# Editing a minibinder against an acyl-CoA thioester hydrolase

The target was an acyl-CoA thioester hydrolase from Pseudonocardiales.

Target sequence: MSSTYDVDVAVRWSDQDPYQHVNHAKVVTLLEDARTALLFDAAARAGVAAFEAGLLVARVDVRYRRPIPWTRRGVHARMWAHSVRAASFTVGYELLLPDDGNGWDPKPAVTADTQLVPYDLAAARPRRLTDEERTFLARYEVSA

Starting binder: GLEIEVLNPKDAQAYAHRLAAEIRESMRKFGAPVVPRRDEDGETVYVASFENDRVNVETEADTEEEAEELVEAFIQ

Predicted complex (target, then binder):
Amino acid sequence: MSSTYDVDVAVRWSDQDPYQHVNHAKVVTLLEDARTALLFDAAARAGVAAFEAGLLVARVDVRYRRPIPWTRRGVHARMWAHSVRAASFTVGYELLLPDDGNGWDPKPAVTADTQLVPYDLAAARPRRLTDEERTFLARYEVSA
Amino acid sequence: GLEIEVLNPKDAQAYAHRLAAEIRESMRKFGAPVVPRRDEDGETVYVASFENDRVNVETEADTEEEAEELVEAFIQ
């Protein structure tokens, strides 16, 4: 059984373009904010602090399906893990826009994947995931 | 290319800005051709995309003209 990690991400007024939409290049910063919530905040609360010591971003895939308008509510990020290997893993993302009420439109405006490699800064090389890291990722792991 | 990035709160935003700038510059320089694809409902969407060994970026729209306009706004 898998679950997603869900977090609301603020959209800064300065992120929007002249058409009052969040600049597509700035969407990458929203993905980084979301990933920080998962891999630094939630992981730390689960007793997993090793990600803070370093991660290499090996690949980024971003699919813009709809423009993101600026809203005071921001966007909702839904994240999961997949392609978890001995020394790499991928975070999948959906960014959801507000619906007409207090919820979120389930059809994502943006989907993305980032491939990450744990890194050992002191040794200056990639490292394997620890057992604790693998257990944490398994909470959010889905089959790709 | 992208350099190794340590993902901590202090460095994550700087990395995101560099990545966004690299994507924009690459799409400006090499283009993002628009091709039709079928979505999950069987409807045609038009996708402008750019890919290299480290990055894939796709922008969808309902028409070819809309996809081209989104790319132009993106690379400004």

All structures and effects on binding here were computed, so they are plausible estimates rather than measurements.

1. Changing the binder's I to L at position 4 and A to Y at position 20 was predicted to be damaging. L4 kept the target's L56 but lost Y119. Y20, in the first helix, added a hydrogen bond to the backbone of target H24, yet nearby binder A16 lost target T29 and E32. Those losses may have outweighed the new bond.

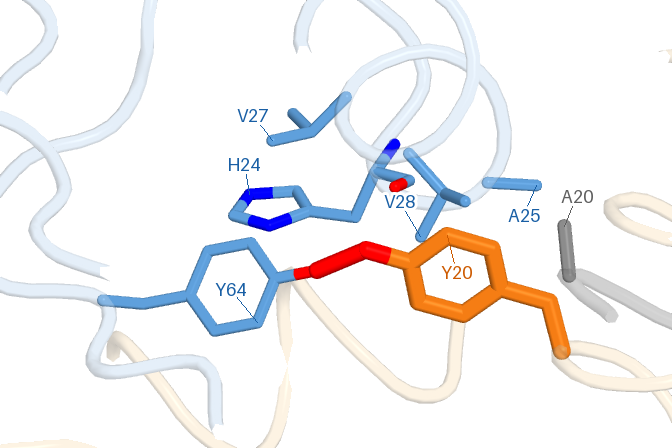
A to Y at position 20 near target H24, A25 and V28, with the old side chain gray, the new one orange and target residues blue. Only one of the repeated predictions is pictured each time, with dashes for its possible hydrogen bonds; the discussion ignores those that don't recur across predictions.

2. With E to T at position 5 and V to I at position 57, the design was expected to be a weaker binder. Loop position 5 only grazed the target either way. Position 57, on the strand that paired with the target's, traded target Y64 for V62, perhaps a poorer fit for the longer side chain.

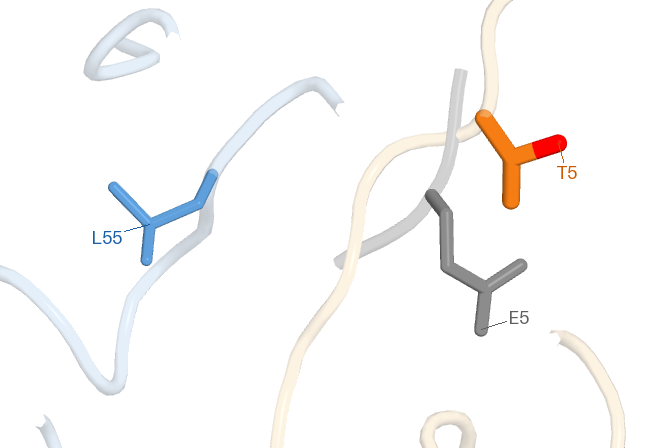
E to T at position 5 beside target L55.

3. A to L at position 16 and E to Q at position 40 were predicted to be severely damaging. The complex could no longer be modelled reliably. Binder E40 had been peripheral, whereas A16 had sat against target V28, T29 and E32, so crowding by leucine was a plausible cause.

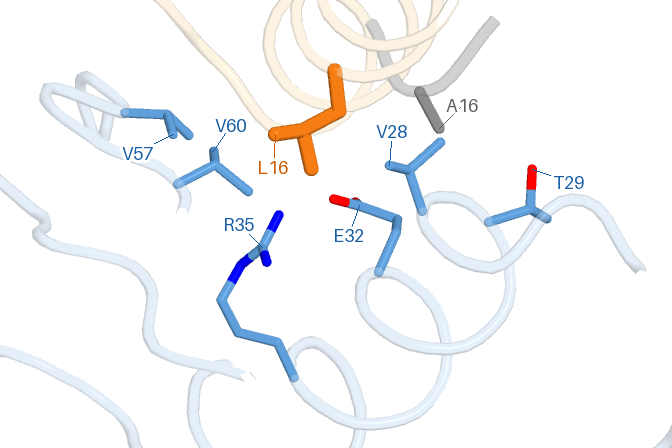
A to L at position 16 near target V28, T29 and E32.

4. L to I at position 7 and A to R at position 73 were predicted to be advantageous, and this design became the template. I7 kept target L55 but gave up F40 and V57. In the second helix, the long R73 reached target Y19, where alanine had made no lasting contact. That reach may have helped, though neither edit was tested alone.

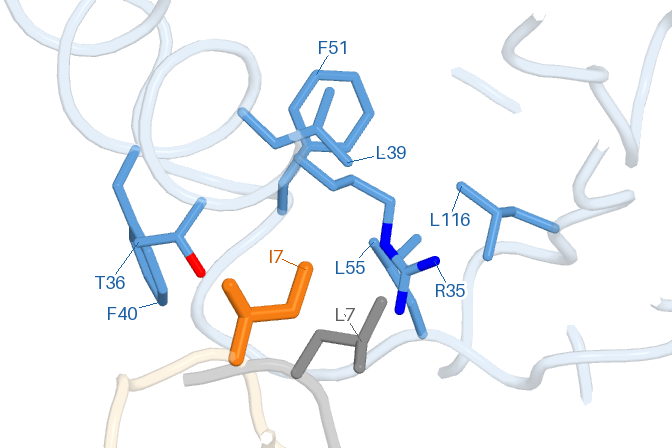
L to I at position 7 near target F40 and L55.

5. A much weaker binder was expected from E to L at position 51 and V to L at position 57. No dependable binding arrangement emerged. The edits removed the acid that formed a salt bridge with target R59 and enlarged the side chain against target Y64, and either could have been responsible.

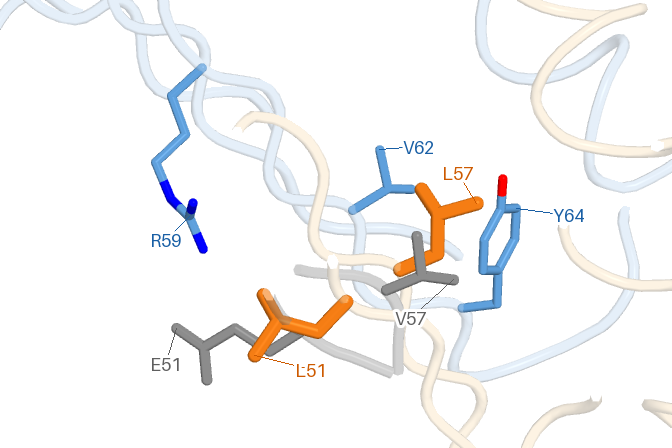
V to L at position 57 and E to L at position 51, with target R59, V62 and Y64.

6. H to Q at position 17, L to M at position 70 and I to F at position 75 gave what was expected to be a stronger binder, and all were carried forward. Q17 hydrogen-bonded to target K26, which histidine had only brushed. Where leucine had found no stable partner, the flexible M70 lay against target H24 and Y64 through P67, with a backbone hydrogen bond to H24. F75 merely skimmed target N23. Elsewhere, binder Q13 bonded to target R12, and binder E60 formed a salt bridge with target R65.

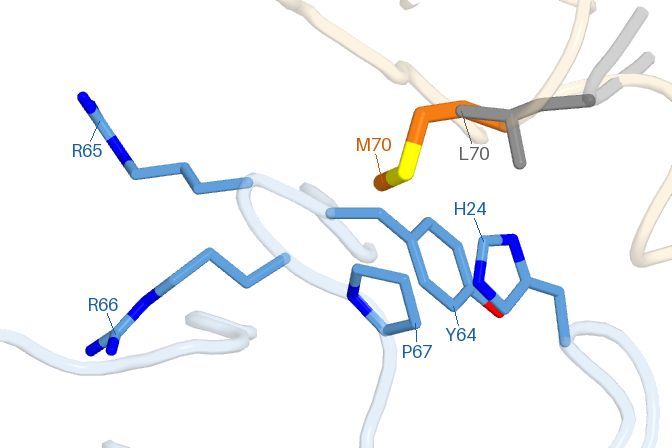
L to M at position 70 among target H24, Y64, R65, R66 and P67.

7. I to T at position 7 and F to M at position 74 were predicted to be very damaging. The binder shifted on the target. The smaller, polar T7 lost isoleucine's backbone hydrogen bond to target L55 and its hydrophobic contacts with L55 and V57. M74 kept target Y64 but lost A25, and binder P9 left target F40 and E52.

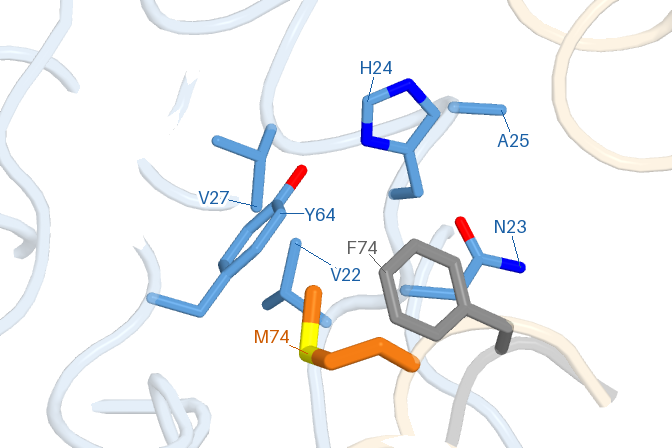
F to M at position 74 near target N23, H24, A25 and Y64.

8. The trial combining N to I at position 8, L to Y at position 19 and V to Q at position 55 was expected to yield a far weaker binder. Positions 8 and 55 stayed marginal to the interface. Binder L19 had bridged target V28 and V60, but tyrosine kept only V60, suggesting that its polar-tipped ring suited this aliphatic patch poorly.

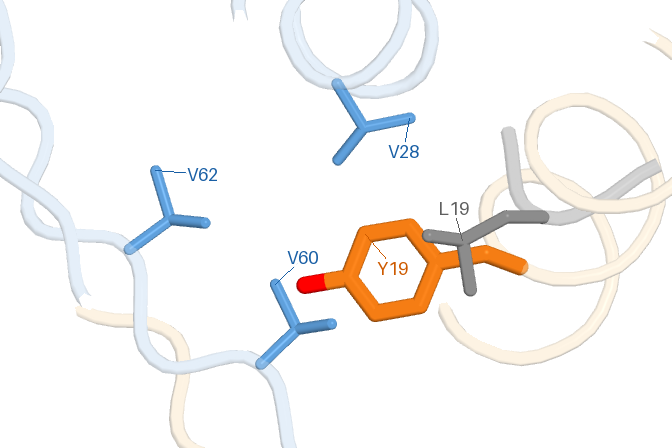
L to Y at position 19 with target V28, V60 and V62.

9. Y to F at position 15, E to D at position 51 and E to T at position 58 were predicted to be tolerated, and the template stayed as it was. F15 still rested on target V57, and D51 preserved the salt bridge with target R59. T58 kept the hydrogen bonds to target V62 and Y64, which ran backbone to backbone and needed no particular side chain.

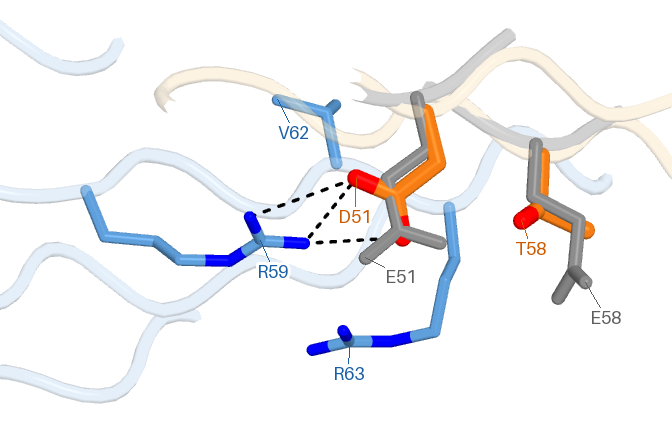
E to T at position 58 and E to D at position 51, with target R59, V62 and R63.

10. D to E at position 53 and Q to F at position 76 were predicted to be strongly damaging. E53 gained a backbone hydrogen bond to target R59. The binder's terminal Q76, however, had touched target D17 and Y19 and made a backbone hydrogen bond to N23. Phenylalanine held none of these, perhaps being too hydrophobic for that polar loop.

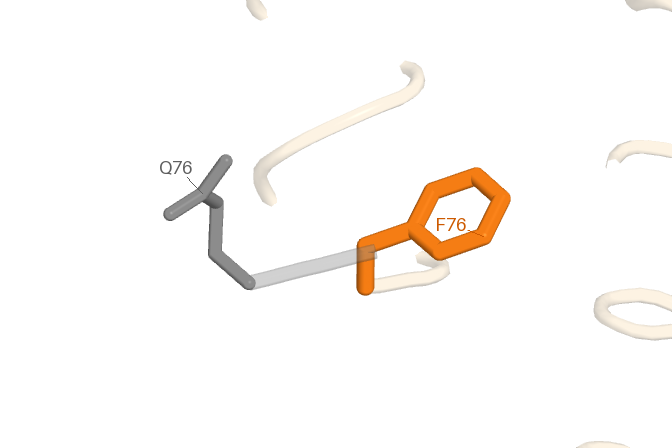
Q to F at position 76, with the old binder overlaid on the new pose and no target residue close enough to draw.

11. After E to T at position 51 and Q to R at position 76, the design was expected to be a much weaker binder. The short, neutral T51 could not keep the salt bridge with target R59. R76 also came away from the target despite the acidic D17 on offer, so polarity alone seemed insufficient there.

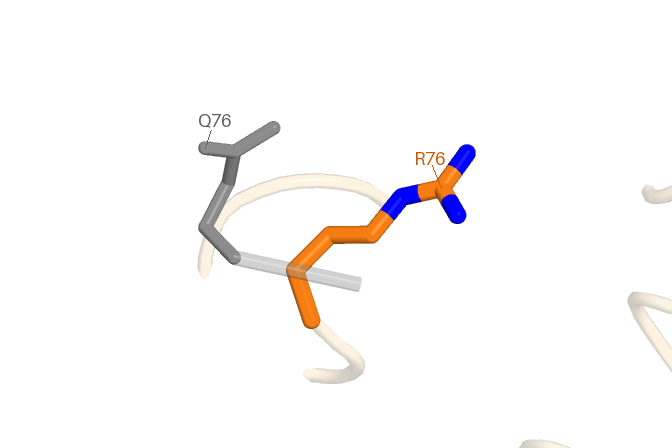
Q to R at position 76, with the old binder superimposed on the new pose and no target residue near enough to show.

12. A to Y at position 12 and R to D at position 24 were predicted to be highly damaging. Y12 extended alanine's contact with target E32 to T36 and F40, but D24 lost arginine's hydrogen bond to target N23. Binder Q13, A16 and A20 also lost contacts, so the ring may have pushed the first helix out of place.

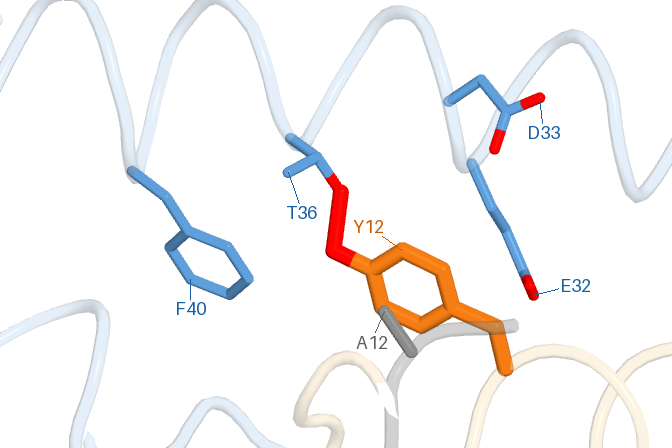
A to Y at position 12 beside target E32, D33, T36 and F40.

13. A far weaker binder was expected with A to L at position 20 and Q to S at position 76. L20 kept target A25 but lost K26. S76 only brushed target D17 and N23, perhaps being too short to stand in for glutamine.

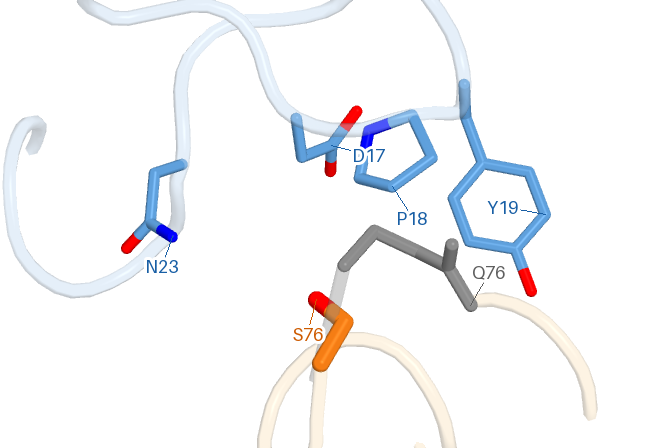
Q to S at position 76 near target D17, Y19 and N23.

14. N to E at position 56 and M to I at position 70 were predicted to be very damaging. E56 kept the strand pairing and gained a salt bridge with target R59, but brought its negative charge close to target D61. The shorter, branched I70 held target H24 and P67 while losing Y64, R65 and R66. Repulsion and lost packing could both have contributed.

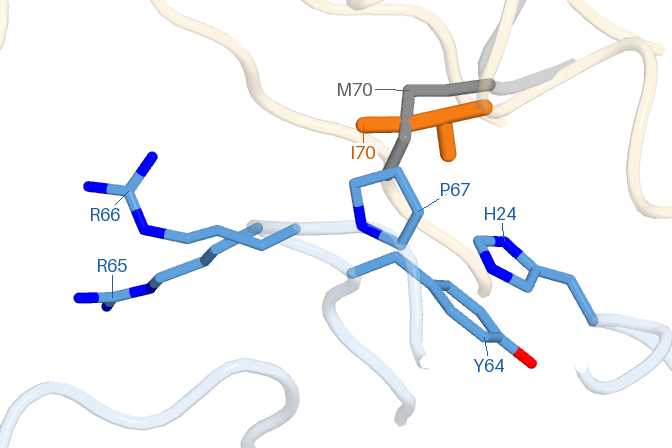
M to I at position 70 with target H24, Y64, R65, R66 and P67.

15. F to Q at position 74 and Q to H at position 76 were predicted to be severely damaging. The binder could not be placed with any certainty. The edits had removed both the hydrophobic ring lying against target H24, A25 and Y64 and the glutamine beside target D17 and Y19.

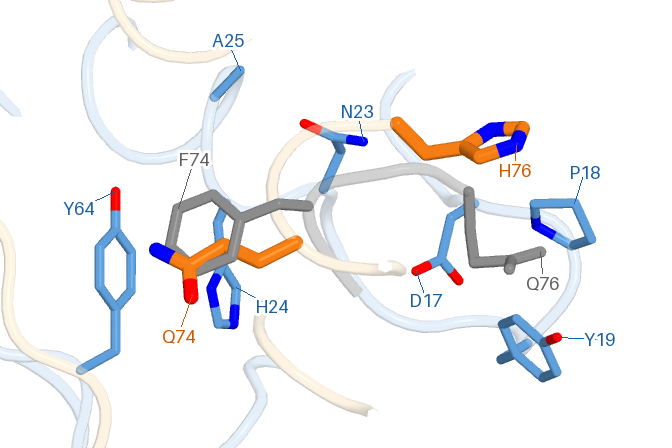
F to Q at position 74 and Q to H at position 76, near target D17, Y19, N23, H24 and Y64.

16. With R to F at position 73 and F to Y at position 74, the design was expected to be a much weaker binder. Y74 made new hydrogen bonds to the backbone of target R66 and I68. But in this template R73 had formed a salt bridge with target D17 and hydrogen bonds with H21, N23 and H24. F73 retained only H21 and a contact with P67, a loss that probably outweighed tyrosine's gains.

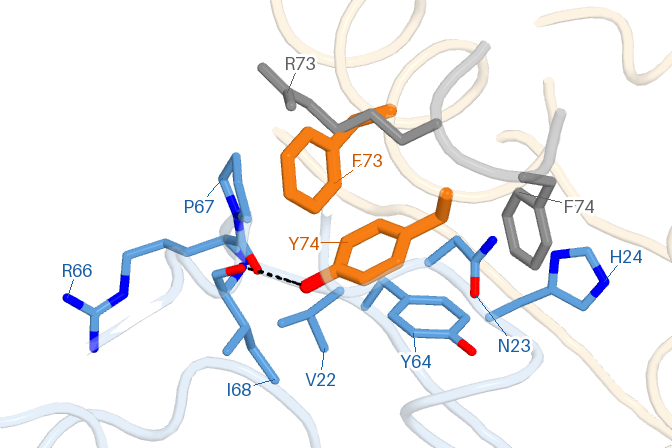
F to Y at position 74 and R to F at position 73, near target N23, H24, Y64, R66 and I68.

17. A to S at position 20 and T to Y at position 59 were predicted to be strongly damaging. S20 exchanged target K26 for V28, while Y59 still met target Y64. Binder M70 lost its backbone hydrogen bond to target H24, but these modest changes did not clearly explain so large a drop.

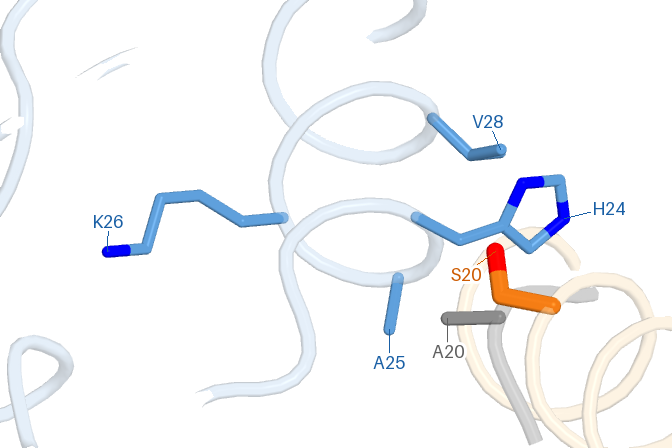
A to S at position 20 with target A25, K26 and V28.

18. G to P at position 31 and T to V at position 59 were predicted to be advantageous, giving a new template. Loop position 31 stayed off the interface, V59 touched target Y64 as threonine had, and binder Q13 gained a hydrogen bond to the backbone of target T29. The contacts explained little. Proline may have stiffened the loop, or valine offered the target's ring a more hydrophobic partner.

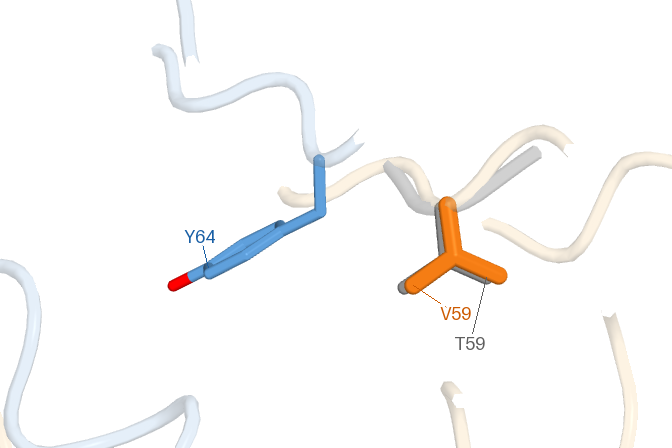
T to V at position 59 against target Y64.

19. I to V at position 7, N to Q at position 56 and R to I at position 73 were expected to make a far weaker binder. V7 and Q56 preserved their predecessors' contacts. I73 still touched target H21 and P67 but lost arginine's salt bridge with D17 and its hydrogen bonds, the likeliest cause. Binder Q13 and Q17 also lost hydrogen bonds.

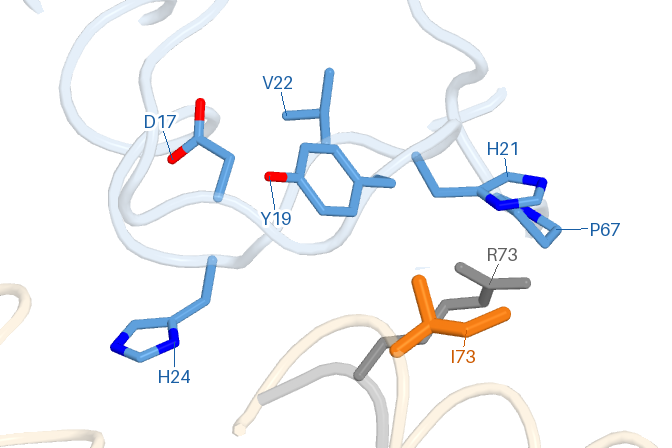
R to I at position 73 near target D17, H21, H24 and P67.

The best design came from trial 18 and was expected to be a much stronger binder than the start, with a confidently modelled interface. It carried I7, Q17, P31, V59, M70, R73 and F75.

Final binder: GLEIEVINPKDAQAYAQRLAAEIRESMRKFPAPVVPRRDEDGETVYVASFENDRVNVEVEADTEEEAEEMVERFFQ

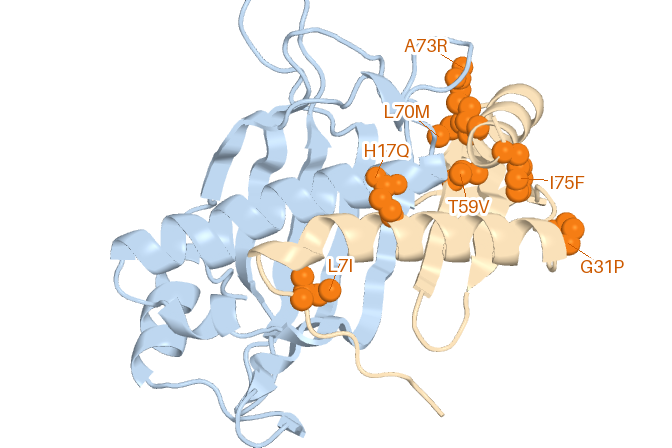
The final complex, with the target pale blue, the binder pale orange and side chains that differ from the start as orange spheres.

Because edits always came in groups, preferences at single positions were inferences. The predictions favored a binder strand, positions 54 to 60, paired backbone to backbone with target V60, V62 and Y64. They favored acids at binder positions 51 and 60 facing target R59 and R65, and valines at 57 and 59 against target Y64.

Along the first helix, the favored binder residues were alanines at 12, 16 and 20, leucine at 19 for target V28 and V60, and hydrogen-bonding Q13, Q17 and R24. Just before that helix, a hydrophobic residue at 7 suited target L55 and V57. At the binder's other end, the predictions favored a flexible M70 and an aromatic F74 against target H24 and Y64, a charged R73 reaching target D17, and a terminal Q76 beside target N23.

They argued against bulk in place of those alanines, an acid at binder position 56 next to target D61, removing the charge at 51 or 73, and replacing Q76, even when the same design gained contacts elsewhere.